Biochemist: Which surface does this minibinder cover on the glycine cleavage system transcriptional repressor from Halorhodospira halochloris?

Structural biologist: Mostly exposed beta strands, plus an adjoining loop and helix. The structures and all effects on binding are computational predictions, not measurements.

Biochemist: The target reads: MKNLIVITALGEDRPGIIRNLSSAISETGSNIEDCRLSILGKEVALMMMVSGRWNELAKLESSLPNCAKRMGMDIQIRRTEAQEQGGQLLPYSVEVIALDAPGIVAQLTEFFASRDINIREMNTSNYTTSGTGTIMFSLQLTIDVPAGIHISTLRDEFMSFCDQLNLDSIMEPAK

The starting binder reads: SEEKERPFVLLYIRILANKIRRYPSEEARRILARYEEIKADPSIPLDELKAFLETQQQFLRSQ

Structure prediction before any mutation:
Amino acid sequence: MKNLIVITALGEDRPGIIRNLSSAISETGSNIEDCRLSILGKEVALMMMVSGRWNELAKLESSLPNCAKRMGMDIQIRRTEAQEQGGQLLPYSVEVIALDAPGIVAQLTEFFASRDINIREMNTSNYTTSGTGTIMFSLQLTIDVPAGIHISTLRDEFMSFCDQLNLDSIMEPAK
Amino acid sequence: SEEKERPFVLLYIRILANKIRRYPSEEARRILARYEEIKADPSIPLDELKAFLETQQQFLRSQ
Repeated sequence: MKNLIVITALGEDRPGIIRNLSSAISETGSNIEDCRLSILGKEVALMMMVSGRWNELAKLESSLPNCAKRMGMDIQIRRTEAQEQGGQLLPYSVEVIALDAPGIVAQLTEFFASRDINIREMNTSNYTTSGTGTIMFSLQLTIDVPAGIHISTLRDEFMSFCDQLNLDSIMEPAK
Repeated sequence: SEEKERPFVLLYIRILANKIRRYPSEEARRILARYEEIKADPSIPLDELKAFLETQQQFLRSQ
């Protein structure tokens, strides 16, 4: 009954991109369920989940490519479905601070992947200390922990893993 | 800028406070008491926050 599409868009950032895209969606009668946007360098990247009736989304799929082309945006559109739960998942927030070095993200994500723990969200940022000029790296994750996992054990293992890598970290329930 | 640096320093202070809680020493207790004061006062200057972060780092290195 309610249909879903996911839209991704990438192009050079300029004012009015979101307004133009949201107007095009609204004109079909479709609804924006979720939207995430980041400015990375000179580019803007966004992801949207849009819901509507089959014909409303078909109209949108037909019109969006031309709208995006006029704005200089590369888009992809995919039909999707709501995700079914395989079990109870509990969200946890993970924060890591380190000296900026290659391979940190790969090592941290491997820790969770090897335990079949999915990462729902990940953000990174850099910061230069004003005193020494040292470049620090910050990683924020939201992970979905299966209810059967003992969280105190997971937290202790992660802290030990980070300590061995000279990383400072914390793992707490997500709000 | 100072607006961007302040959130990073506060995050780092919070992470290190969590690590310091594992130590039962009187020095750890004093550091954590100061941390609670910092949490309660949003007006603390950035230079003072950075000095406190250095205190936390020195304590952990000494362990």

How do they meet?

Structural biologist: The binder's first helix runs across the sheet, from target Y127 past I97 to D168 and I170, while its third helix reaches loop residue S130. Each mutant is compared with the baseline, the best design so far.

Biochemist: What does N to S at position 18 do?

Structural biologist: Predicted affinity is essentially unchanged, so the baseline stays. Either side chain rests against target I170, suggesting that the amide is dispensable.

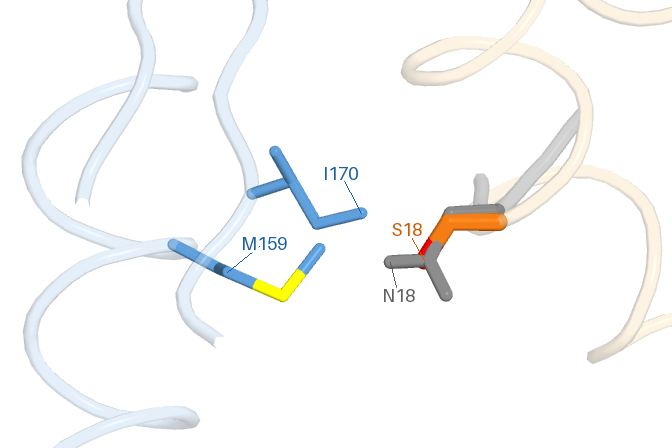
N to S at binder position 18 near target M159 and I170, with the old side chain gray, the new one orange and target residues blue. Throughout, dashed lines are the polar contacts of just the one model drawn; some don't hold up in repeat predictions, and the text doesn't count them.

Biochemist: And V to M at position 9?

Structural biologist: It is predicted to be tolerated, without displacing the baseline. Unlike valine, the longer methionine reaches target Y127, but binder E5 loses its hydrogen bond to that residue, perhaps offsetting the gain.

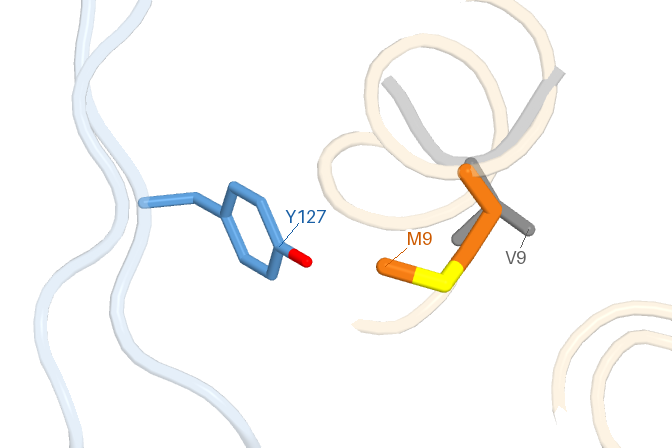
V to M at position 9, beside target Y127.

Biochemist: What about F to K at position 8?

Structural biologist: This mutant is expected to be a far weaker binder and is dropped. F8 lies against target Y127 and S138, whereas lysine yields no reliable complex. A flexible, charged chain probably cannot substitute for the flat ring.

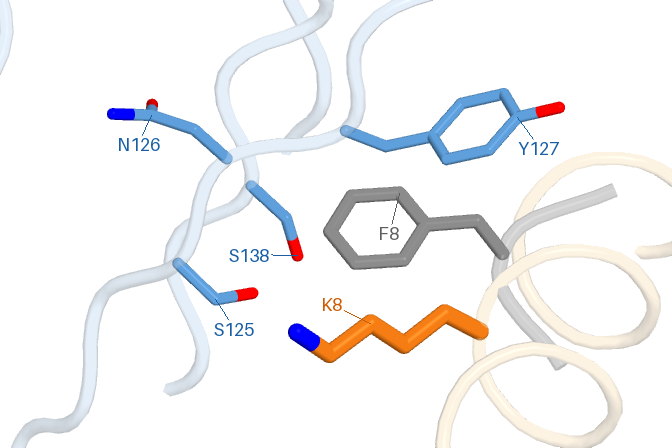
F to K at position 8, with target Y127 and S138.

Biochemist: Suppose we combine E to M at position 5, F to L at 8 and I to L at 15.

Structural biologist: Predicted affinity is far lower, and the baseline stands. No trustworthy binding mode emerges. Methionine cannot reproduce E5's hydrogen bonds to target Y127 and S130, position 8 loses its ring, and leucine reshapes the contact around target I97 and I170. Any of these could be responsible.

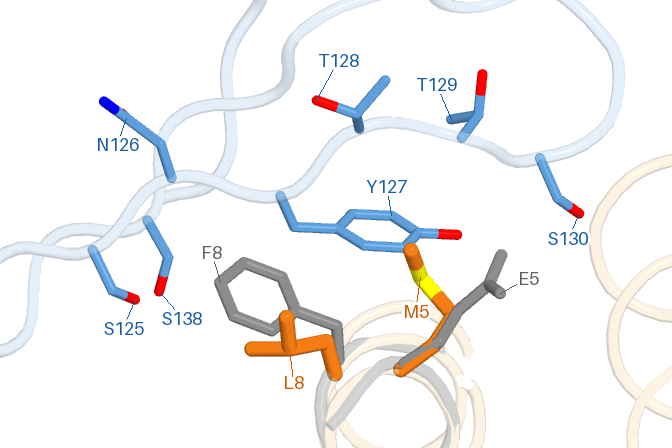
F to L at position 8 and E to M at 5, overlaid on the earlier pose near target Y127, S130 and S138.

Biochemist: How does F to Y at position 8 fare?

Structural biologist: It comes out far ahead in the prediction and becomes the baseline. The ring still meets target Y127 and S138, and the added hydroxyl hydrogen-bonds to S125. Binder E5 also gives up its hydrogen bond to Y127 for closer contact with T129 and S130, including the S130 backbone. Either change might contribute.

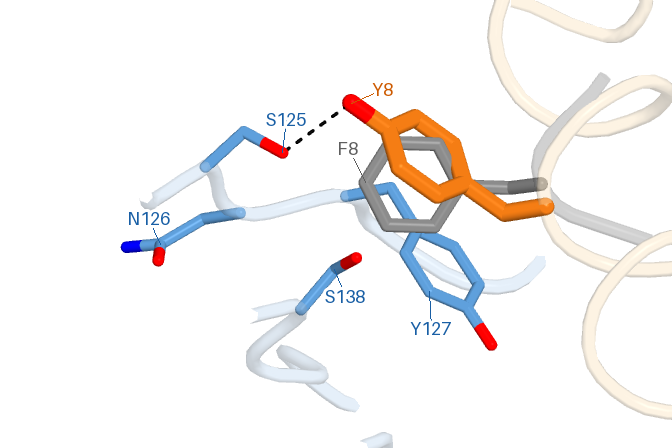
F to Y at position 8, with target S125, Y127 and S138.

Biochemist: Take K to R at position 4, E to N at 5 and Y to F at 12.

Structural biologist: Together they are predicted to be severely damaging, so none is kept. The complex cannot be modelled with confidence. K4 only grazes target N126, but asparagine may be too short for E5's bonds to target S130, and phenylalanine lacks Y12's hydroxyl for target D168. Their effects cannot be separated.

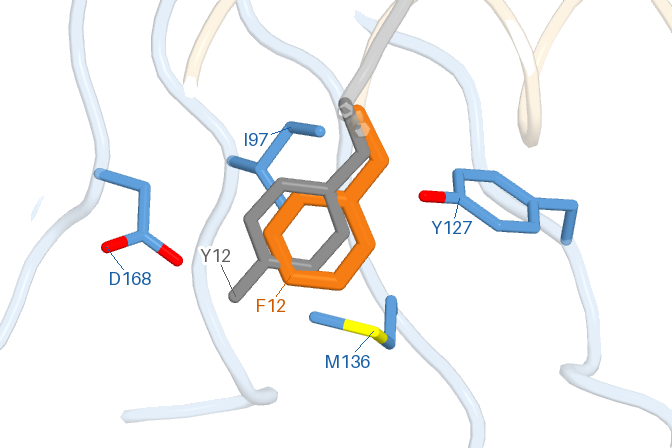
Y to F at position 12, near target I97 and D168.

Biochemist: What about A to E at position 33, L to F at 46 and K to R at 50?

Structural biologist: This set is predicted to strengthen binding, and all three enter the baseline. Position 33, in the second helix, has no lasting target contact, and either residue at 46 just brushes target S130. R50 hydrogen-bonds to S130 but lacks lysine's backbone bond, while binder E5 loses its packing there. These contacts don't explain the gain.

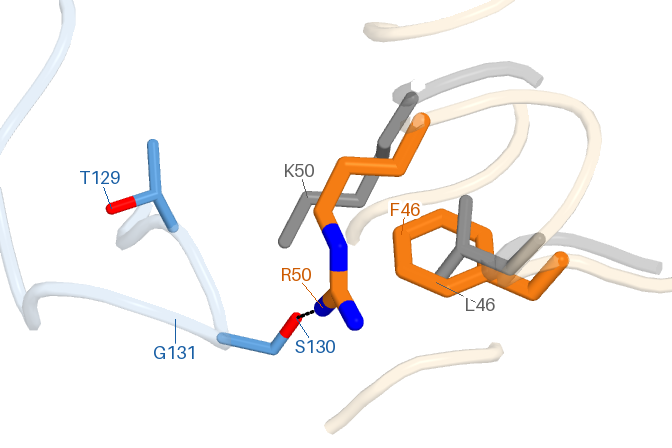
K to R at position 50 and L to F at 46, by target T129, S130 and G131.

Biochemist: And reversing one, F to L at position 46?

Structural biologist: Predicted affinity is lower, so F46 stays. That isolates a contribution from phenylalanine, although both residues only skim target S130. The larger ring might support the binder's own fold.

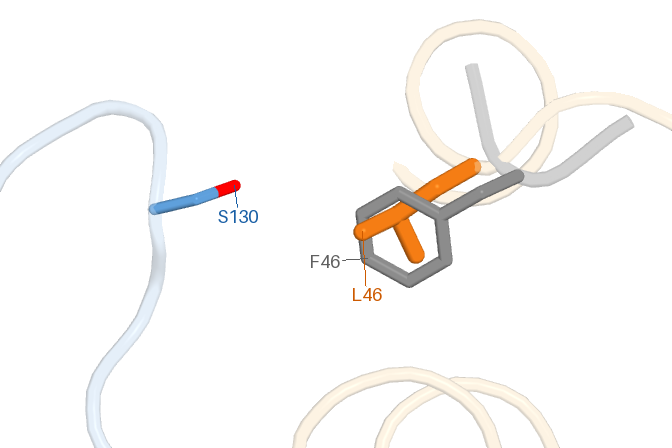
F to L at position 46, beside target S130.

Biochemist: What happens with Y to L at position 12?

Structural biologist: The mutant falls far behind in the prediction and is set aside. Leucine still touches target I97 and D168 but cannot hydrogen-bond to D168. Binder I15 loses contact with target E95 and I97, and binder L16 with D168. New contacts from binder Y8 to I97 and R14 to I170 apparently don't compensate.

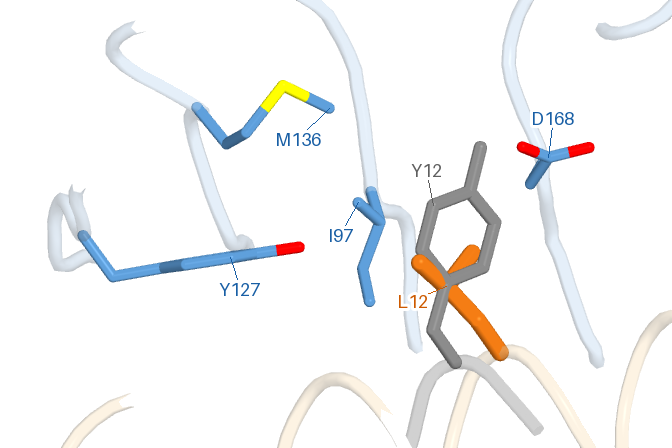
Y to L at position 12, with target I97 and D168.

Biochemist: Consider E to I at position 5, Y to K at 12 and R to L at 50.

Structural biologist: A much weaker binder is expected, and the baseline holds. No dependable pose is found. Isoleucine and leucine cannot hydrogen-bond to target S130 as E5 and R50 do, and lysine, though complementary in charge to target D168, removes the ring against I97. Each is a plausible cause.

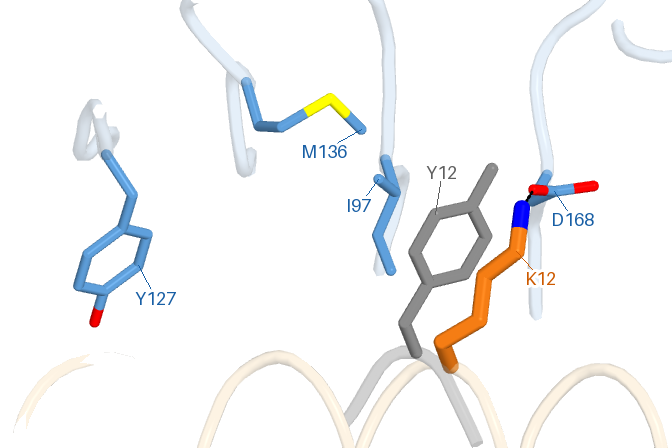
Y to K at position 12, near target I97 and D168.

Biochemist: How about Y to F at position 8, N to S at 18 and R to K at 50?

Structural biologist: The combination is predicted to weaken binding and isn't adopted. F8 touches target S125 without a hydrogen bond, S18 stays on target I170, and K50 regains the bond to the target's S130 backbone. Binder R22 also loses contact with target M159. No single replacement can be blamed.

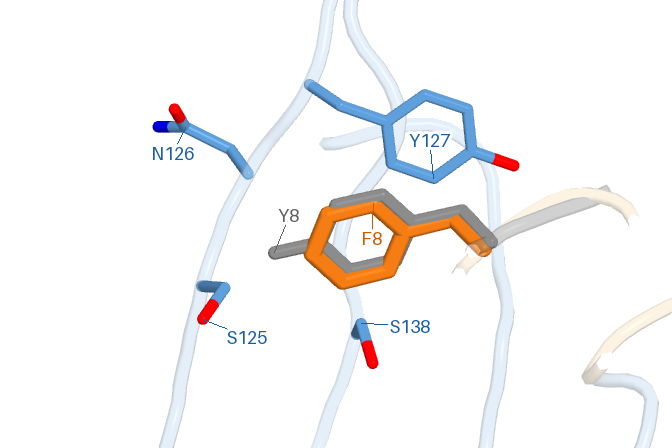
Y to F at position 8, among target S125, Y127 and S138.

Biochemist: And E to R at position 5, N to E at 18 and F to L at 46?

Structural biologist: Predicted affinity is much lower, so we keep the baseline. The binder's placement becomes uncertain. Arginine reverses the charge where E5 bonds to target S130, and glutamate adds charge beside target I170. L46 is already unfavorable alone, but the others' share is unknown.

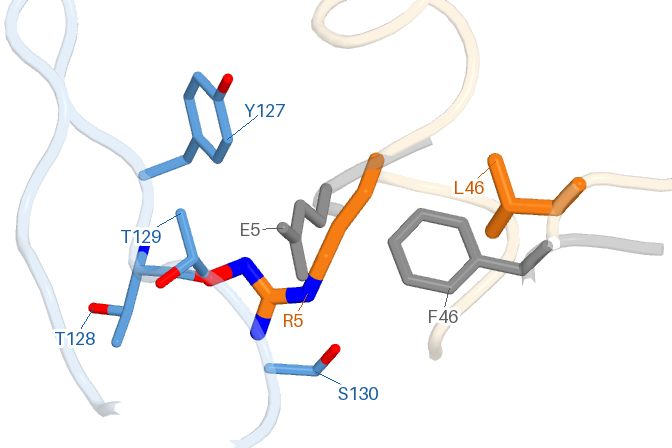
E to R at position 5 and F to L at 46, near target Y127, T129 and S130.

Biochemist: What does N to D at position 18 do?

Structural biologist: It comes out level in the prediction, and N18 remains. Aspartate touches target I170 just as asparagine does, so this site seems to accept a small side chain, even a charged one.

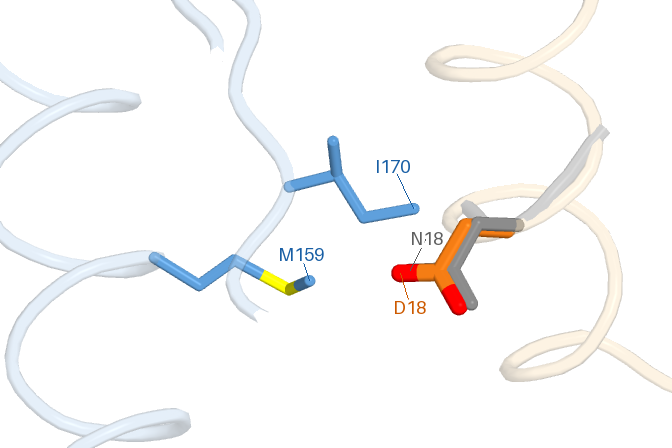
N to D at position 18, with target M159 and I170.

Biochemist: And Y to H at position 12?

Structural biologist: That is predicted to be advantageous, giving a new baseline. Like tyrosine, histidine sits against target I97 and hydrogen-bonds to D168, a bond leucine cannot make. The smaller ring may fit better, though the unchanged contacts don't establish why it is preferred.

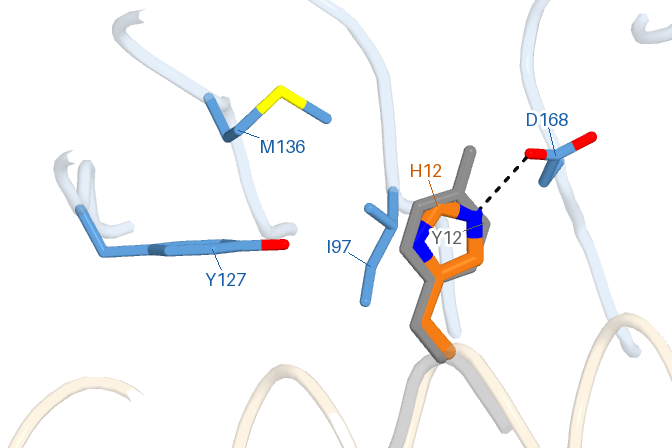
Y to H at position 12, beside target I97 and D168.

Biochemist: Take L to A at position 11, I to E at 15 and R to H at 50.

Structural biologist: They are predicted to weaken binding sharply and are discarded. No convincing complex forms. Alanine shrinks the contact with target E95 and I97, glutamate brings negative charge near target E95 and D168, and histidine may fall short of target S130. All could contribute.

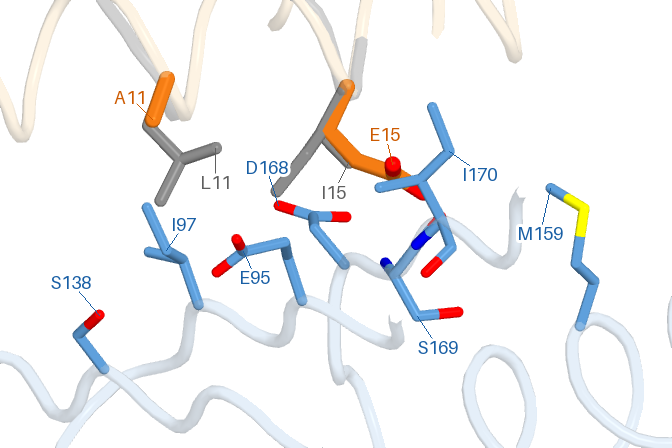
I to E at position 15 and L to A at 11, overlaid on the earlier pose near target E95, I97, D168 and I170.

Biochemist: What about R to W at position 50?

Structural biologist: It comes out behind in the prediction, so R50 stays. Tryptophan leans on target T129 and loses the hydrogen bond to S130, while binder Y8 gains packing against target S125. This loop seems to prefer a flexible hydrogen-bond donor to bulk.

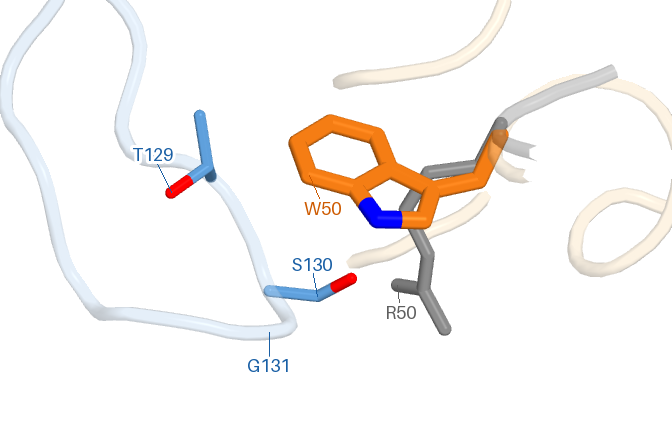
R to W at position 50, with target T129 and S130.

Biochemist: And Y to F at position 8 by itself?

Structural biologist: Predicted affinity hardly moves, and Y8 is retained. Phenylalanine loses the hydrogen bond to target S125 but lies against S125, Y127 and S138. Despite tyrosine's large earlier advantage, its hydroxyl appears dispensable in this background, for reasons the contacts leave unclear.

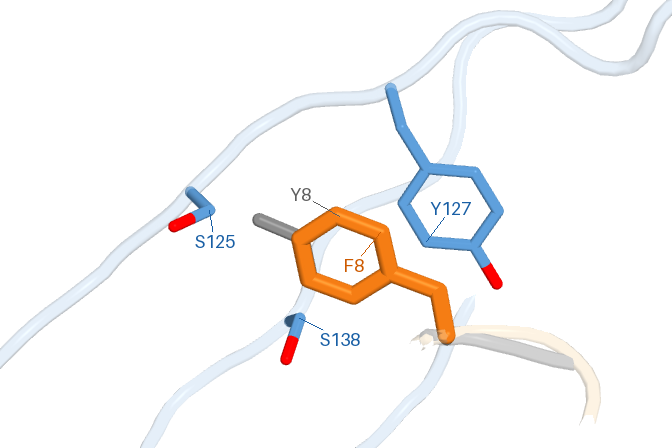
Y to F at position 8, against target S125, Y127 and S138.

Biochemist: How do L to I at position 11, L to Y at 16 and F to I at 46 fare?

Structural biologist: This mutant is expected to be a weaker binder and isn't taken forward. I11 keeps the contacts with target E95 and I97, Y16 adds a hydrogen bond to target D168, and binder R14 gains a salt bridge to E95. Binder Y8 also packs against target S125, while I46 drifts off target S130. Losing F46 may matter again, but it isn't isolated here.

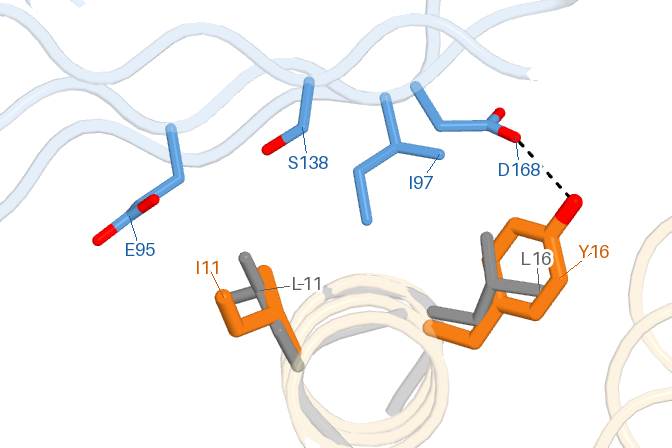
L to I at position 11 and L to Y at 16, near target E95, I97 and D168.

Biochemist: Which design is best overall?

Structural biologist: The one carrying Y8, H12, E33, F46 and R50. It has a confidently modelled interface and is predicted to bind far more strongly than the start.

Its sequence is: SEEKERPYVLLHIRILANKIRRYPSEEARRILERYEEIKADPSIPFDELRAFLETQQQFLRSQ

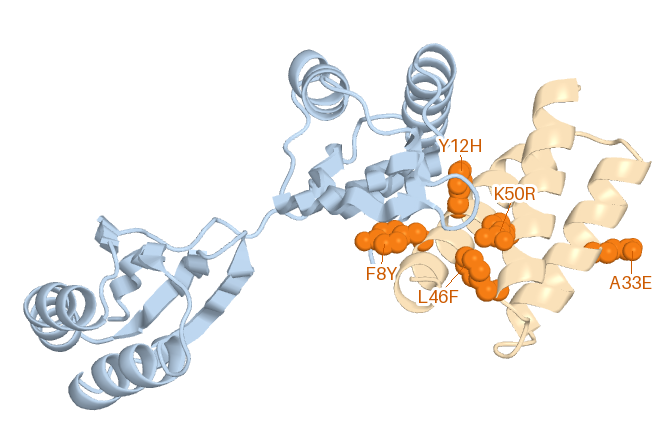
The final complex, with the target pale blue, the binder pale orange and side chains that differ from the start as orange spheres.

Biochemist: So what does this target want from a binder?

Structural biologist: The predictions favor a first helix with an aromatic ring at position 8 against target Y127, and a hydrogen-bonding ring at 12, preferably histidine, against target I97 and D168. Binder L11 and I15 supply hydrophobic packing and E5 bonds to target S130, though these are only changed in combinations. Binder R14, K19 and R22, never varied, pair with target E172, D163, D168 and D156. In the third helix, the predictions favor phenylalanine at 46 and a long hydrogen-bond donor such as arginine at 50, while position 18 in the first accepts several small polar residues. They argue against lysine at 8, leucine at 12 or 46, and tryptophan at 50, and against assuming that an added contact means a better design.